On tetratricopeptide repeat protein 9C, from jawed vertebrates, the surface covered by this antibody Fv is built mostly of helices. At one side, a leucine and an arginine lie beside a loop bearing a glutamate. Tyrosines and histidines occupy the middle, and a helix with both charged and nonpolar side chains forms the other side.

Target sequence: GLEPRLPPPLQALGTWPQPPTTPQQEATLRRIQTDCYNNLAACLLRMEPVNYERVKEYSLKVLEQQPRNAKALYRAGVAAYHLCDYEQAQRCLAQAAQLQPRDTSVKHYLELAESQLSAYWQKEKQLYAGMFK

Starting antibody: VH: QVQLVQSGAEVKKPGSSVKVSCKASGYTFTDYGISWVRQAPGQGLEWMGRIFPNSGRTNYAQKFQGRVTITADKSTSTAYMELSSLRSEDTAVYYCARDNFEFLSGGLLDYWGQGTTVTVSS VL: QSVLTQPPSASGTPGQRVTISCSGSSSNIGENGVNWYQQLPGTAPKLLIYDNSYRPRGVPDRFSGSKSGTSASLAISGLQSEDEADYYCAAQDSDTDAVVFGGGIKLTVL

Folding the sequences together gives this model.
Amino acid sequence: GLEPRLPPPLQALGTWPQPPTTPQQEATLRRIQTDCYNNLAACLLRMEPVNYERVKEYSLKVLEQQPRNAKALYRAGVAAYHLCDYEQAQRCLAQAAQLQPRDTSVKHYLELAESQLSAYWQKEKQLYAGMFK
Amino acid sequence: QVQLVQSGAEVKKPGSSVKVSCKASGYTFTDYGISWVRQAPGQGLEWMGRIFPNSGRTNYAQKFQGRVTITADKSTSTAYMELSSLRSEDTAVYYCARDNFEFLSGGLLDYWGQGTTVTVSS
Amino acid sequence: QSVLTQPPSASGTPGQRVTISCSGSSSNIGENGVNWYQQLPGTAPKLLIYDNSYRPRGVPDRFSGSKSGTSASLAISGLQSEDEADYYCAAQDSDTDAVVFGGGIKLTVL
Repeated sequence: GLEPRLPPPLQALGTWPQPPTTPQQEATLRRIQTDCYNNLAACLLRMEPVNYERVKEYSLKVLEQQPRNAKALYRAGVAAYHLCDYEQAQRCLAQAAQLQPRDTSVKHYLELAESQLSAYWQKEKQLYAGMFK
Repeated sequence: QVQLVQSGAEVKKPGSSVKVSCKASGYTFTDYGISWVRQAPGQGLEWMGRIFPNSGRTNYAQKFQGRVTITADKSTSTAYMELSSLRSEDTAVYYCARDNFEFLSGGLLDYWGQGTTVTVSS
Repeated sequence: QSVLTQPPSASGTPGQRVTISCSGSSSNIGENGVNWYQQLPGTAPKLLIYDNSYRPRGVPDRFSGSKSGTSASLAISGLQSEDEADYYCAAQDSDTDAVVFGGGIKLTVL
């Protein structure tokens, strides 16, 4: 499907100063934007092919406002894994595991990320061990 | 294209064991789980357990704990289910299915094998 | 006995709407997504609806799913003769770390 983009706020089209927003109005706007990013990430993950870069981008936007959002941590980690960024995958998934320690899905992807990092570290260890001359 | 192709039908005697294979293709085998589900004649679906092929970690339904062993061979992209101490009530069609965890909740069985009929009779 | 409860059968006439129910508990349907499987006679089950309401590629939009609390529903609009099959709901159960199924419902198209 098409990659959705959020439109800019209509206020940005005007040439006059906008009235100040109240703290409650700003909180409501951030919540709406966060819900939109969360929904976009969820939808994109269900498309074929999956655009993992967009899934990660929108999940990270959610985490800017809600750093302990378990679903966003999970989706960012899954997306990072499929983009072969195993360090970022491990960081996100480890946090998701702290929030949802019983979740089989989180456990699975954390194990995948750690397996890839362990394989990388093993290859580096073998390379340096061969440099003994 | 994702495919799960199972081994052929088996006729077994009570007290023996059966081992059914499930060869996966068309996807990265280690990124997904494999679940086993059985269906006795005229009955519903019954989950037996799963394996995560990357680690070899398994989960078994309590009913089958102690009798079922699920394994995977990463080099051949093949999962196996072995059920021991067979009884007549183990007569069923046994399915493997790919277990997809990308969407949270786990247990999403998105692709199924064709099924393997196991008949236990004296 | 199935962990999730479904009525054993349902029927409808071509063109009609049929709703199939599924009832579970807080540890399964309440916390986790509901998946629906269609099983035509003599064939393997096929994924029909996942994560409560999403359709995989190839499933017509006349199939829809929903969830409320610990109950889920599958609706089939514009019923067709090829919809005659067994339908199973399923979910992960967080307490047992297992997949749980409904007992299945046989849909007859009259």

All structures and binding changes described here come from computation, and none is a laboratory measurement. Numbering runs sequentially along each chain and follows no antibody scheme. Antibody residues are marked heavy or light, and all others belong to the target.

At the start, heavy Phe101, Glu102, Phe103 and Leu104 of CDR-H3 lie across the middle of the site. Heavy Asp31 meets target Tyr81, CDR-H2 rests on the helix bearing His108, and the light chain approaches Arg46. Each design is made from the best so far, the incumbent, and compared with it.

Heavy Asn54Met + heavy Ser55Lys + light Asp51Ile renders the antibody a far weaker binder in prediction. In the incumbent, heavy Asn54 lies against Leu112, heavy Ser55 grazes Glu111, and light Asp51 of CDR-L2 forms a salt bridge with Arg46. Isoleucine cannot supply that countercharge, which is a plausible cost, but the variant has no reliable structure from which to apportion the loss.

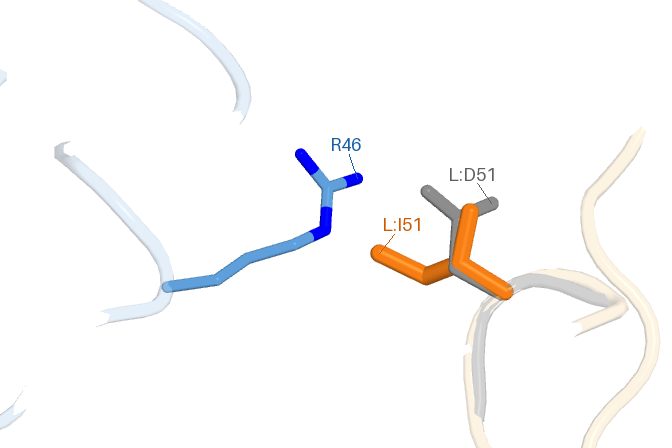
Light Asp51Ile, laid onto the incumbent's pose beside Arg46, with the old side chain in gray, the new one in orange and target residues in blue. Dashes in these pictures mark polar contacts in a single prediction; the text follows the consensus of the predictions, so the two can differ.

Should heavy Phe101Arg + heavy Glu102Asp be adopted, the target is expected to be held far more weakly. The phenylalanine lies against Thr104, Ser105 and His108, while the glutamate hydrogen-bonds to Tyr52 and His82. The variant cannot be placed with confidence. A charge in place of the ring may spoil the packing, and a shorter acid may fall short of its partners.

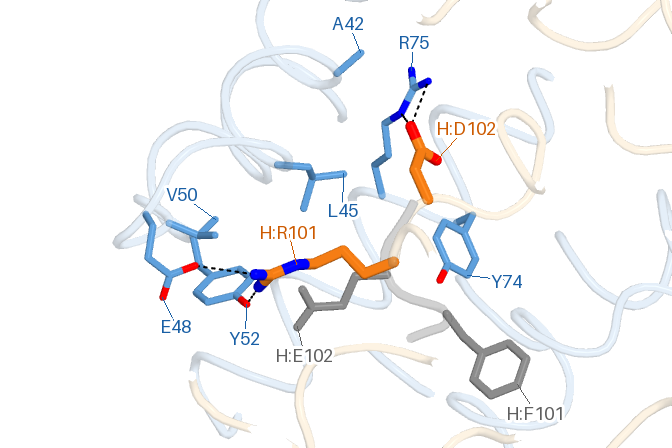
Heavy Phe101Arg + heavy Glu102Asp, with target residues including Leu45, Glu48, Tyr52 and Tyr74.

Following heavy Leu104Gly + light Tyr54Trp, the modelled complex is more stable. The leucine rests on Lys71 and Tyr74, whereas glycine only brushes Tyr74 and Ser105, and the neighbouring heavy Ser105 gains a backbone hydrogen bond to target Ser105. In CDR-L2, tryptophan keeps the tyrosine's contact with Arg46 and extends to Cys43. A more pliant loop, a broader ring or both could account for the gain. This design becomes the incumbent.

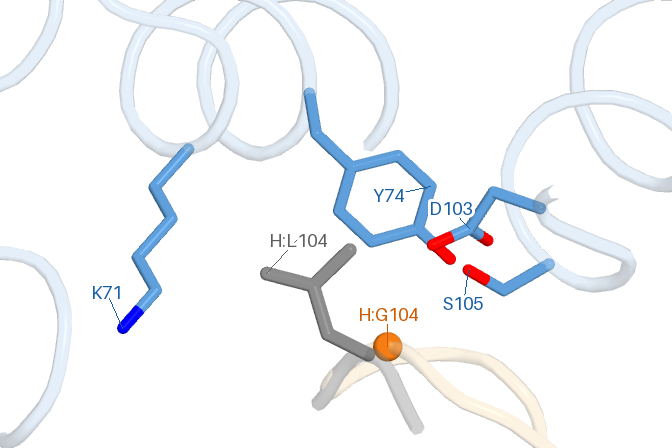
Heavy Leu104Gly, with target Lys71, Tyr74, Asp103 and Ser105.

The predicted effect of heavy Arg57Asp + heavy Phe103Arg + light Tyr50Glu is better engagement of the target. Heavy Arg57 pairs with Glu111 but also sits close to the like charge of Lys107. The aspartate makes no lasting contact, and heavy Asn54 and Ser55 now engage Glu111. Light Glu50, a framework residue, adds a salt bridge to Arg46 where tyrosine offers only packing. Heavy Arg103 retains the contacts with Leu45 and Arg46 and adds a hydrogen bond to the Leu45 backbone. Its charge lies near that of Arg46, a repulsion the light-chain acids may offset. All three substitutions are carried forward, their separate contributions unresolved.

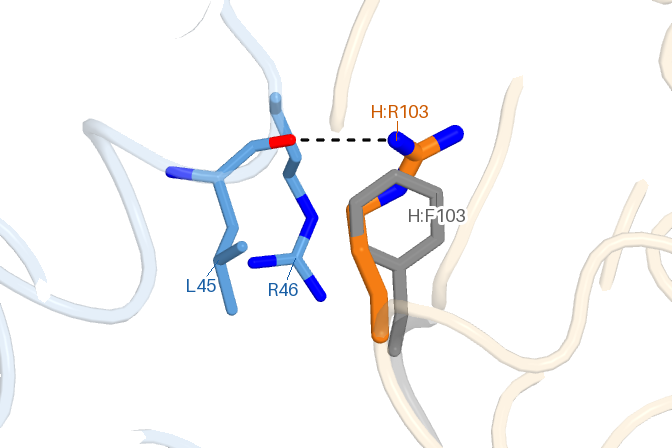
Heavy Phe103Arg, with target Leu45 and Arg46.

Computed against this new incumbent, heavy Asn54Tyr + heavy Glu102Arg + heavy Tyr111Asp is strongly negative for binding. Heavy Tyr54 exchanges the asparagine's hydrogen bonds with Glu111 and Ser115 for a bond to Gln116. Heavy Arg102 forms a salt bridge with Glu48, while heavy Asp111 loses the tyrosine's bond to that residue. Heavy Asp31, though unchanged, lets go of Tyr81 and His108. The new contacts apparently fail to repay those lost, and the incumbent stays.

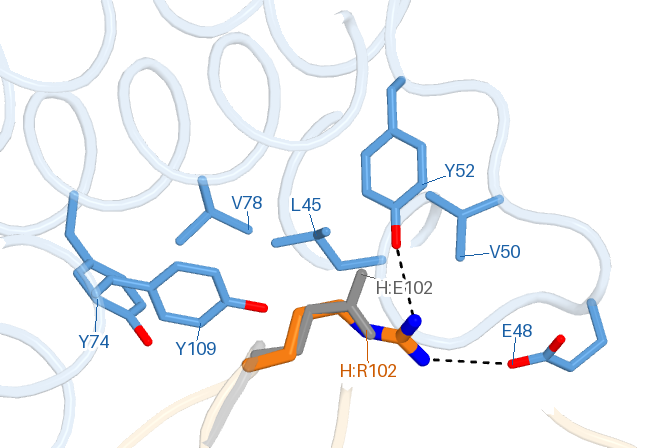
Heavy Glu102Arg, with target residues including Glu48, Tyr52, Tyr74 and Tyr109.

Heavy Tyr32Ala + heavy Glu102Val + heavy Arg103Tyr probably makes little difference to predicted binding. Heavy Tyr32 has only glancing contacts to lose. Valine gives up the hydrogen bond to Tyr52 and sits loosely among Leu45, Val78 and nearby rings. Heavy Tyr103 still lies on Leu45 and Arg46, without the backbone bond, and heavy Phe101 gains contact with Tyr109. The lost hydrogen bonds thus seem dispensable in this combination, but the design offers no advantage and is not kept.

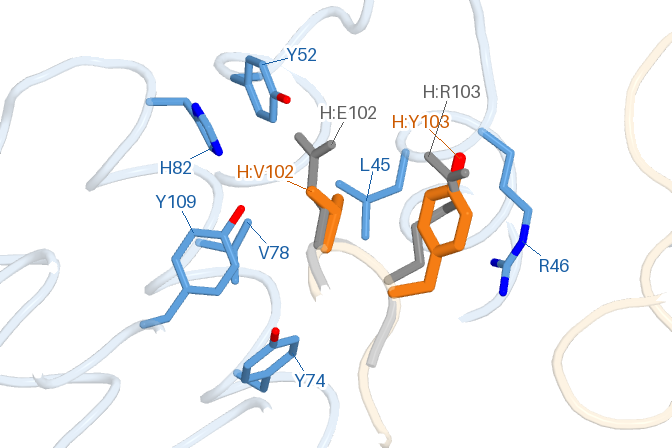
Heavy Glu102Val + heavy Arg103Tyr, with target residues including Leu45, Arg46, Tyr52, Val78 and Tyr109.

Heavy Arg103Phe + light Trp54Tyr leaves the antibody with much less predicted affinity. Both substitutions restore starting residues. Packing on Arg46 survives, but the bond to the Leu45 backbone and the contact with Cys43 disappear, and heavy Asn54 loses its bond to Ser115. Heavy Phe103 serves in earlier incumbents, so its value may depend on its neighbours, which now include light Glu50.

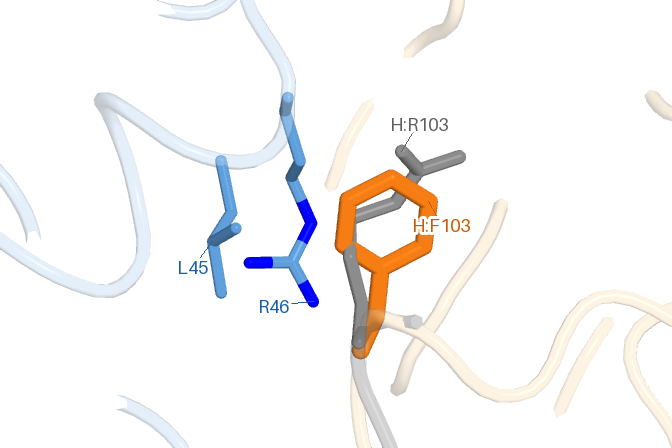
Heavy Arg103Phe, with target Leu45 and Arg46.

Should heavy Phe101Asn + light Arg57Tyr be adopted, the predicted hold on the target will be far weaker. Asparagine preserves the backbone hydrogen bond to Tyr74 and finds contacts with Ser105 and Tyr109, but no longer covers Thr104 and His108. CDR-H2 also loses its grip on Glu111. Light Arg57 only skims Glu48 in the incumbent, and its replacement has no steady partner. The missing phenyl ring is the likelier cause, although the pair does not isolate it.

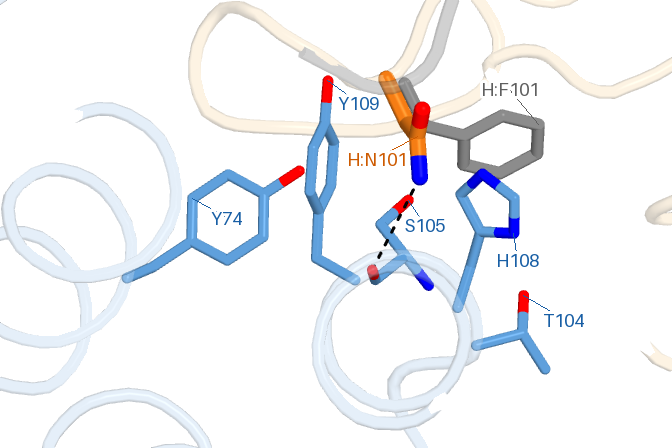
Heavy Phe101Asn, with target Tyr74, Thr104, Ser105, His108 and Tyr109.

Following heavy Asp31Thr + heavy Arg103Leu + light Trp54Leu, the computed complex is much less stable. The antibody shifts on the target: heavy Leu103 leaves Leu45 and Arg46 for a patch around Ala70, Tyr74 and Val106, light Leu54 finds no lasting contact, and heavy Thr31 loses Tyr81 and His108. Heavy Asn54 is also drawn away from its partners. Removing anchors on both sides of the site may leave too little to fix the orientation.

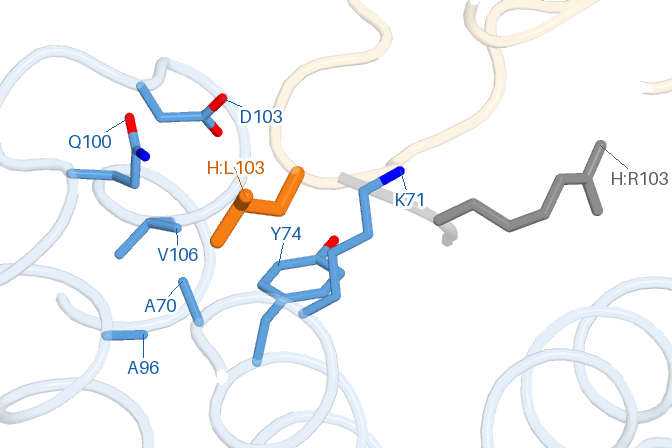
Heavy Arg103Leu, with the incumbent laid onto the new pose, near target Ala70, Tyr74, Gln100, Asp103 and Val106.

The effect of heavy Arg103Trp + heavy Ser105His is a large reduction in modelled engagement. Tryptophan reproduces the arginine's packing and its bond to the Leu45 backbone, while histidine, like serine, merely brushes target Ser105. These local contacts do not explain the result. Nearby, however, light Glu50 loses its salt bridge to Arg46 and heavy Glu102 its packing on Tyr52, suggesting that the added bulk disturbs neighbouring interactions.

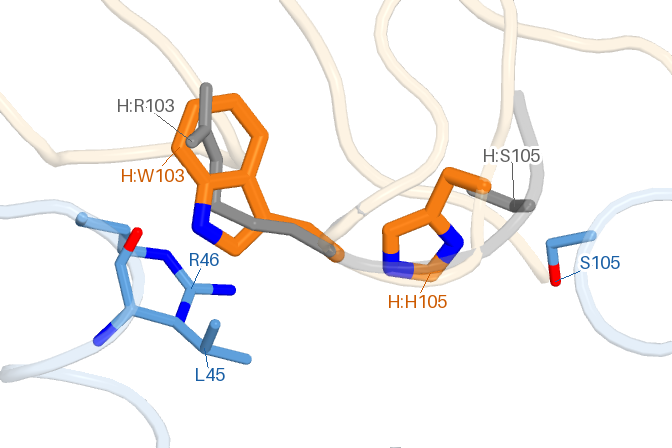
Heavy Arg103Trp + heavy Ser105His, with target Leu45, Arg46 and Ser105.

Set against the incumbent, heavy Asp31Leu + heavy Gly104Arg is computed to be negative for binding. Leucine lies against Tyr81, His82 and Leu112 and keeps the backbone bond to His108, but forfeits the hydrogen bond to Tyr81. Arginine rests on Tyr74, bonds to Gln100 and forms a salt bridge with Asp103. The richer contacts alone do not account for a loss; the Tyr81 bond or the freedom of glycine may be worth more than they are.

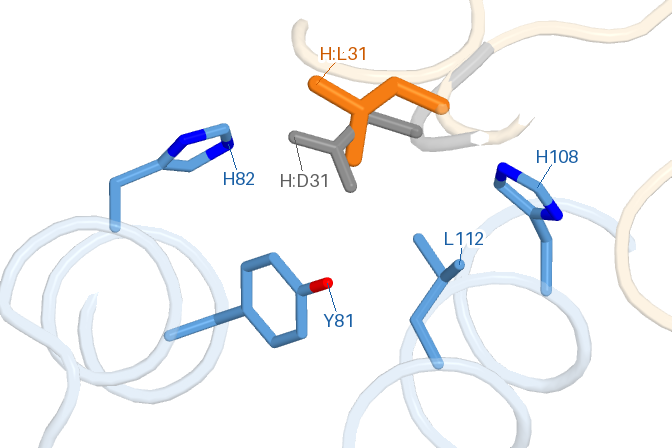
Heavy Asp31Leu, with target Tyr81, His82, His108 and Leu112.

Light Trp54Tyr + light Gln92Asn probably leaves predicted binding about where it is. Tyrosine keeps Arg46 and relinquishes Cys43, while the shorter amide in CDR-L3 loses only a faint touch on Thr104. The incumbent is retained. Since light Tyr54 is tolerated here, the large loss when it accompanies heavy Arg103Phe more likely arises from that substitution, or from the two together.

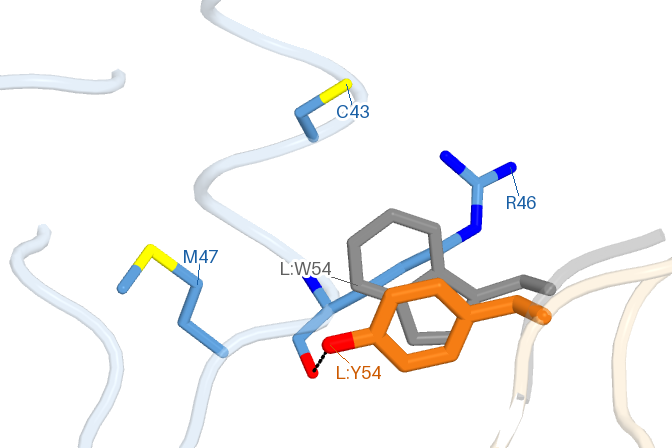
Light Trp54Tyr, with target Cys43, Arg46 and Met47.

Heavy Tyr32Trp + heavy Tyr111Phe + light Ser94Gly renders the antibody far less potent in modelled binding. Heavy Phe111 lacks the tyrosine's hydroxyl and loses the hydrogen bond to Glu48, and heavy Trp32 finds no steady partner. The antibody settles into a different position, in which the backbone of light Gly94 bonds to Lys107 and heavy Asp31 parts from Tyr81 and His108. Residues with little direct contact may therefore still help to position the loops.

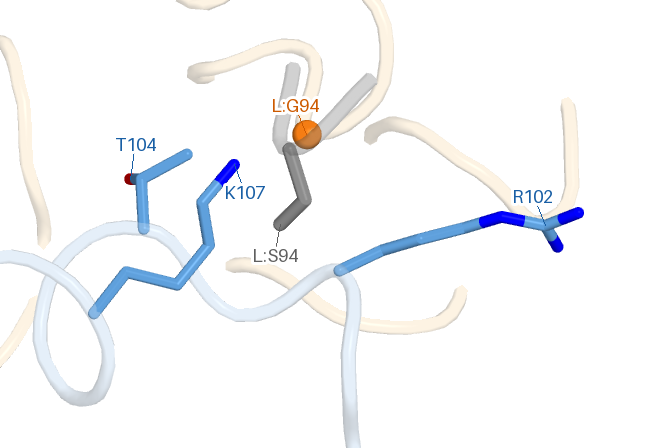
Light Ser94Gly, with the incumbent laid onto the new pose, near target Arg102, Thr104 and Lys107.

Should heavy Phe52Leu + light Trp54Arg be adopted, the target is predicted to be held much more loosely. Both substitutions remove aromatic faces: heavy Phe52 covers Thr104 and His108, and light Trp54 covers Cys43 and Arg46. No dependable arrangement emerges for the variant, so poorer packing by leucine and repulsion between the new arginine and Arg46 remain conjectures.

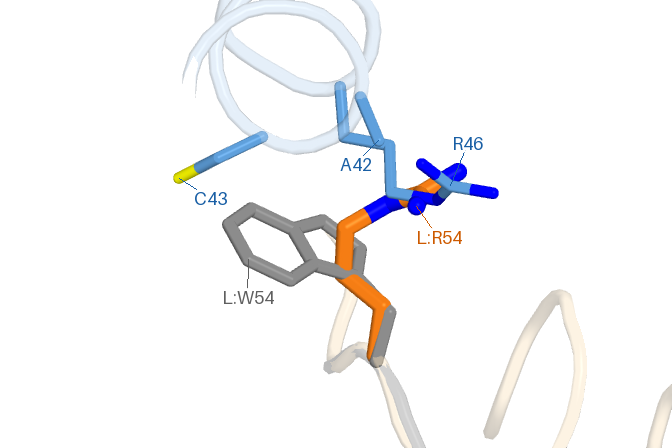
Light Trp54Arg, laid onto the incumbent's pose, with target Ala42, Cys43 and Arg46.

Following heavy Asp31Arg + heavy Tyr32Phe + light Asp97Thr, the complex is predicted to be far less stable. Heavy Arg31 engages His82 in place of Tyr81 and His108, heavy Phe32 makes no sustained contact, and light Thr97 loses the aspartate's hydrogen bond to Thr104. In CDR-H2, the bonds to Glu111 and Ser115 vanish and heavy Asp57 comes near the like charge of Glu111. The damage appears to spread beyond the substituted residues, and the incumbent stands.

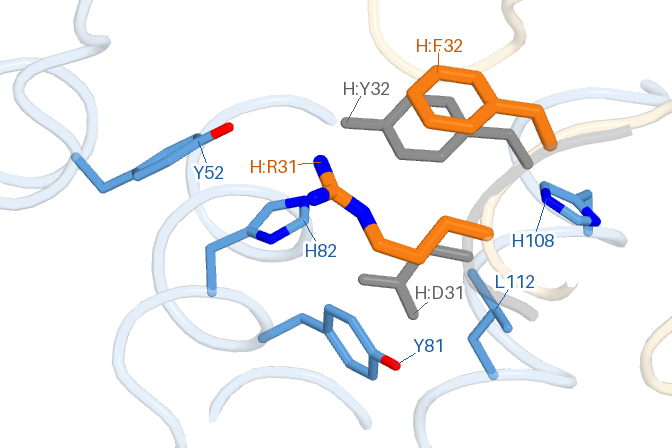
Heavy Asp31Arg + heavy Tyr32Phe, with target Tyr52, Tyr81, His82, His108 and Leu112.

The best design overall carries heavy Arg57Asp + heavy Phe103Arg + heavy Leu104Gly + light Tyr50Glu + light Tyr54Trp. It is predicted to bind far better than the starting antibody, and its interface is modelled with confidence.

Final antibody: VH: QVQLVQSGAEVKKPGSSVKVSCKASGYTFTDYGISWVRQAPGQGLEWMGRIFPNSGDTNYAQKFQGRVTITADKSTSTAYMELSSLRSEDTAVYYCARDNFERGSGGLLDYWGQGTTVTVSS VL: QSVLTQPPSASGTPGQRVTISCSGSSSNIGENGVNWYQQLPGTAPKLLIEDNSWRPRGVPDRFSGSKSGTSASLAISGLQSEDEADYYCAAQDSDTDAVVFGGGIKLTVL

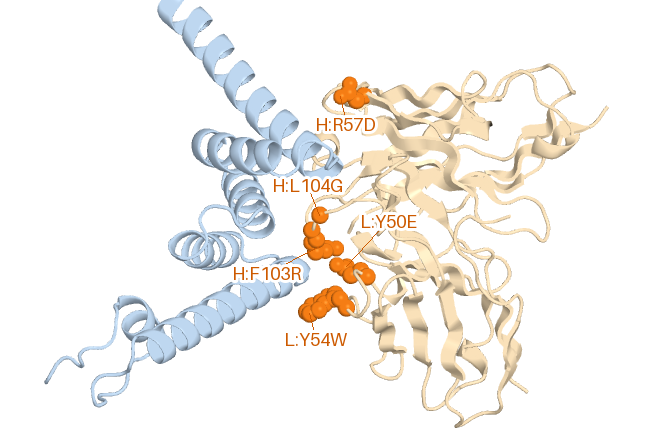
The whole final complex, with the target in pale blue, the antibody in pale orange and the side chains that differ from the start as orange spheres.

The predictions favor a binder that surrounds target Arg46 with acids, at light 50 and 51, and with an aromatic ring at light 54, where tryptophan or tyrosine can serve. Beside them, heavy 103 packs against Leu45 and Arg46, with arginine the best-supported choice. Tyrosine is tolerated there in one combination, whereas designs that replace the arginine with phenylalanine, leucine or tryptophan fare much worse.

Across the middle, they favor phenyl rings at heavy 52 and 101 over Thr104 and His108, with glycine at heavy 104. Heavy 102 accepts glutamate or, in one combination, valine. Polar side chains secure the rim: heavy Asp31 at Tyr81, heavy Asn54 at Glu111 and Ser115, heavy Tyr111 at Glu48, and light Asp95 and Asp97 at target Arg102 and Thr104, respectively.

Because the substitutions come in groups, these preferences are inferences. They argue against stripping the acids or the ring from around Arg46, replacing the central phenylalanines, placing positive charge beside Lys107, and trading the rim's hydrogen bonds for bulkier side chains, even when those side chains find new contacts.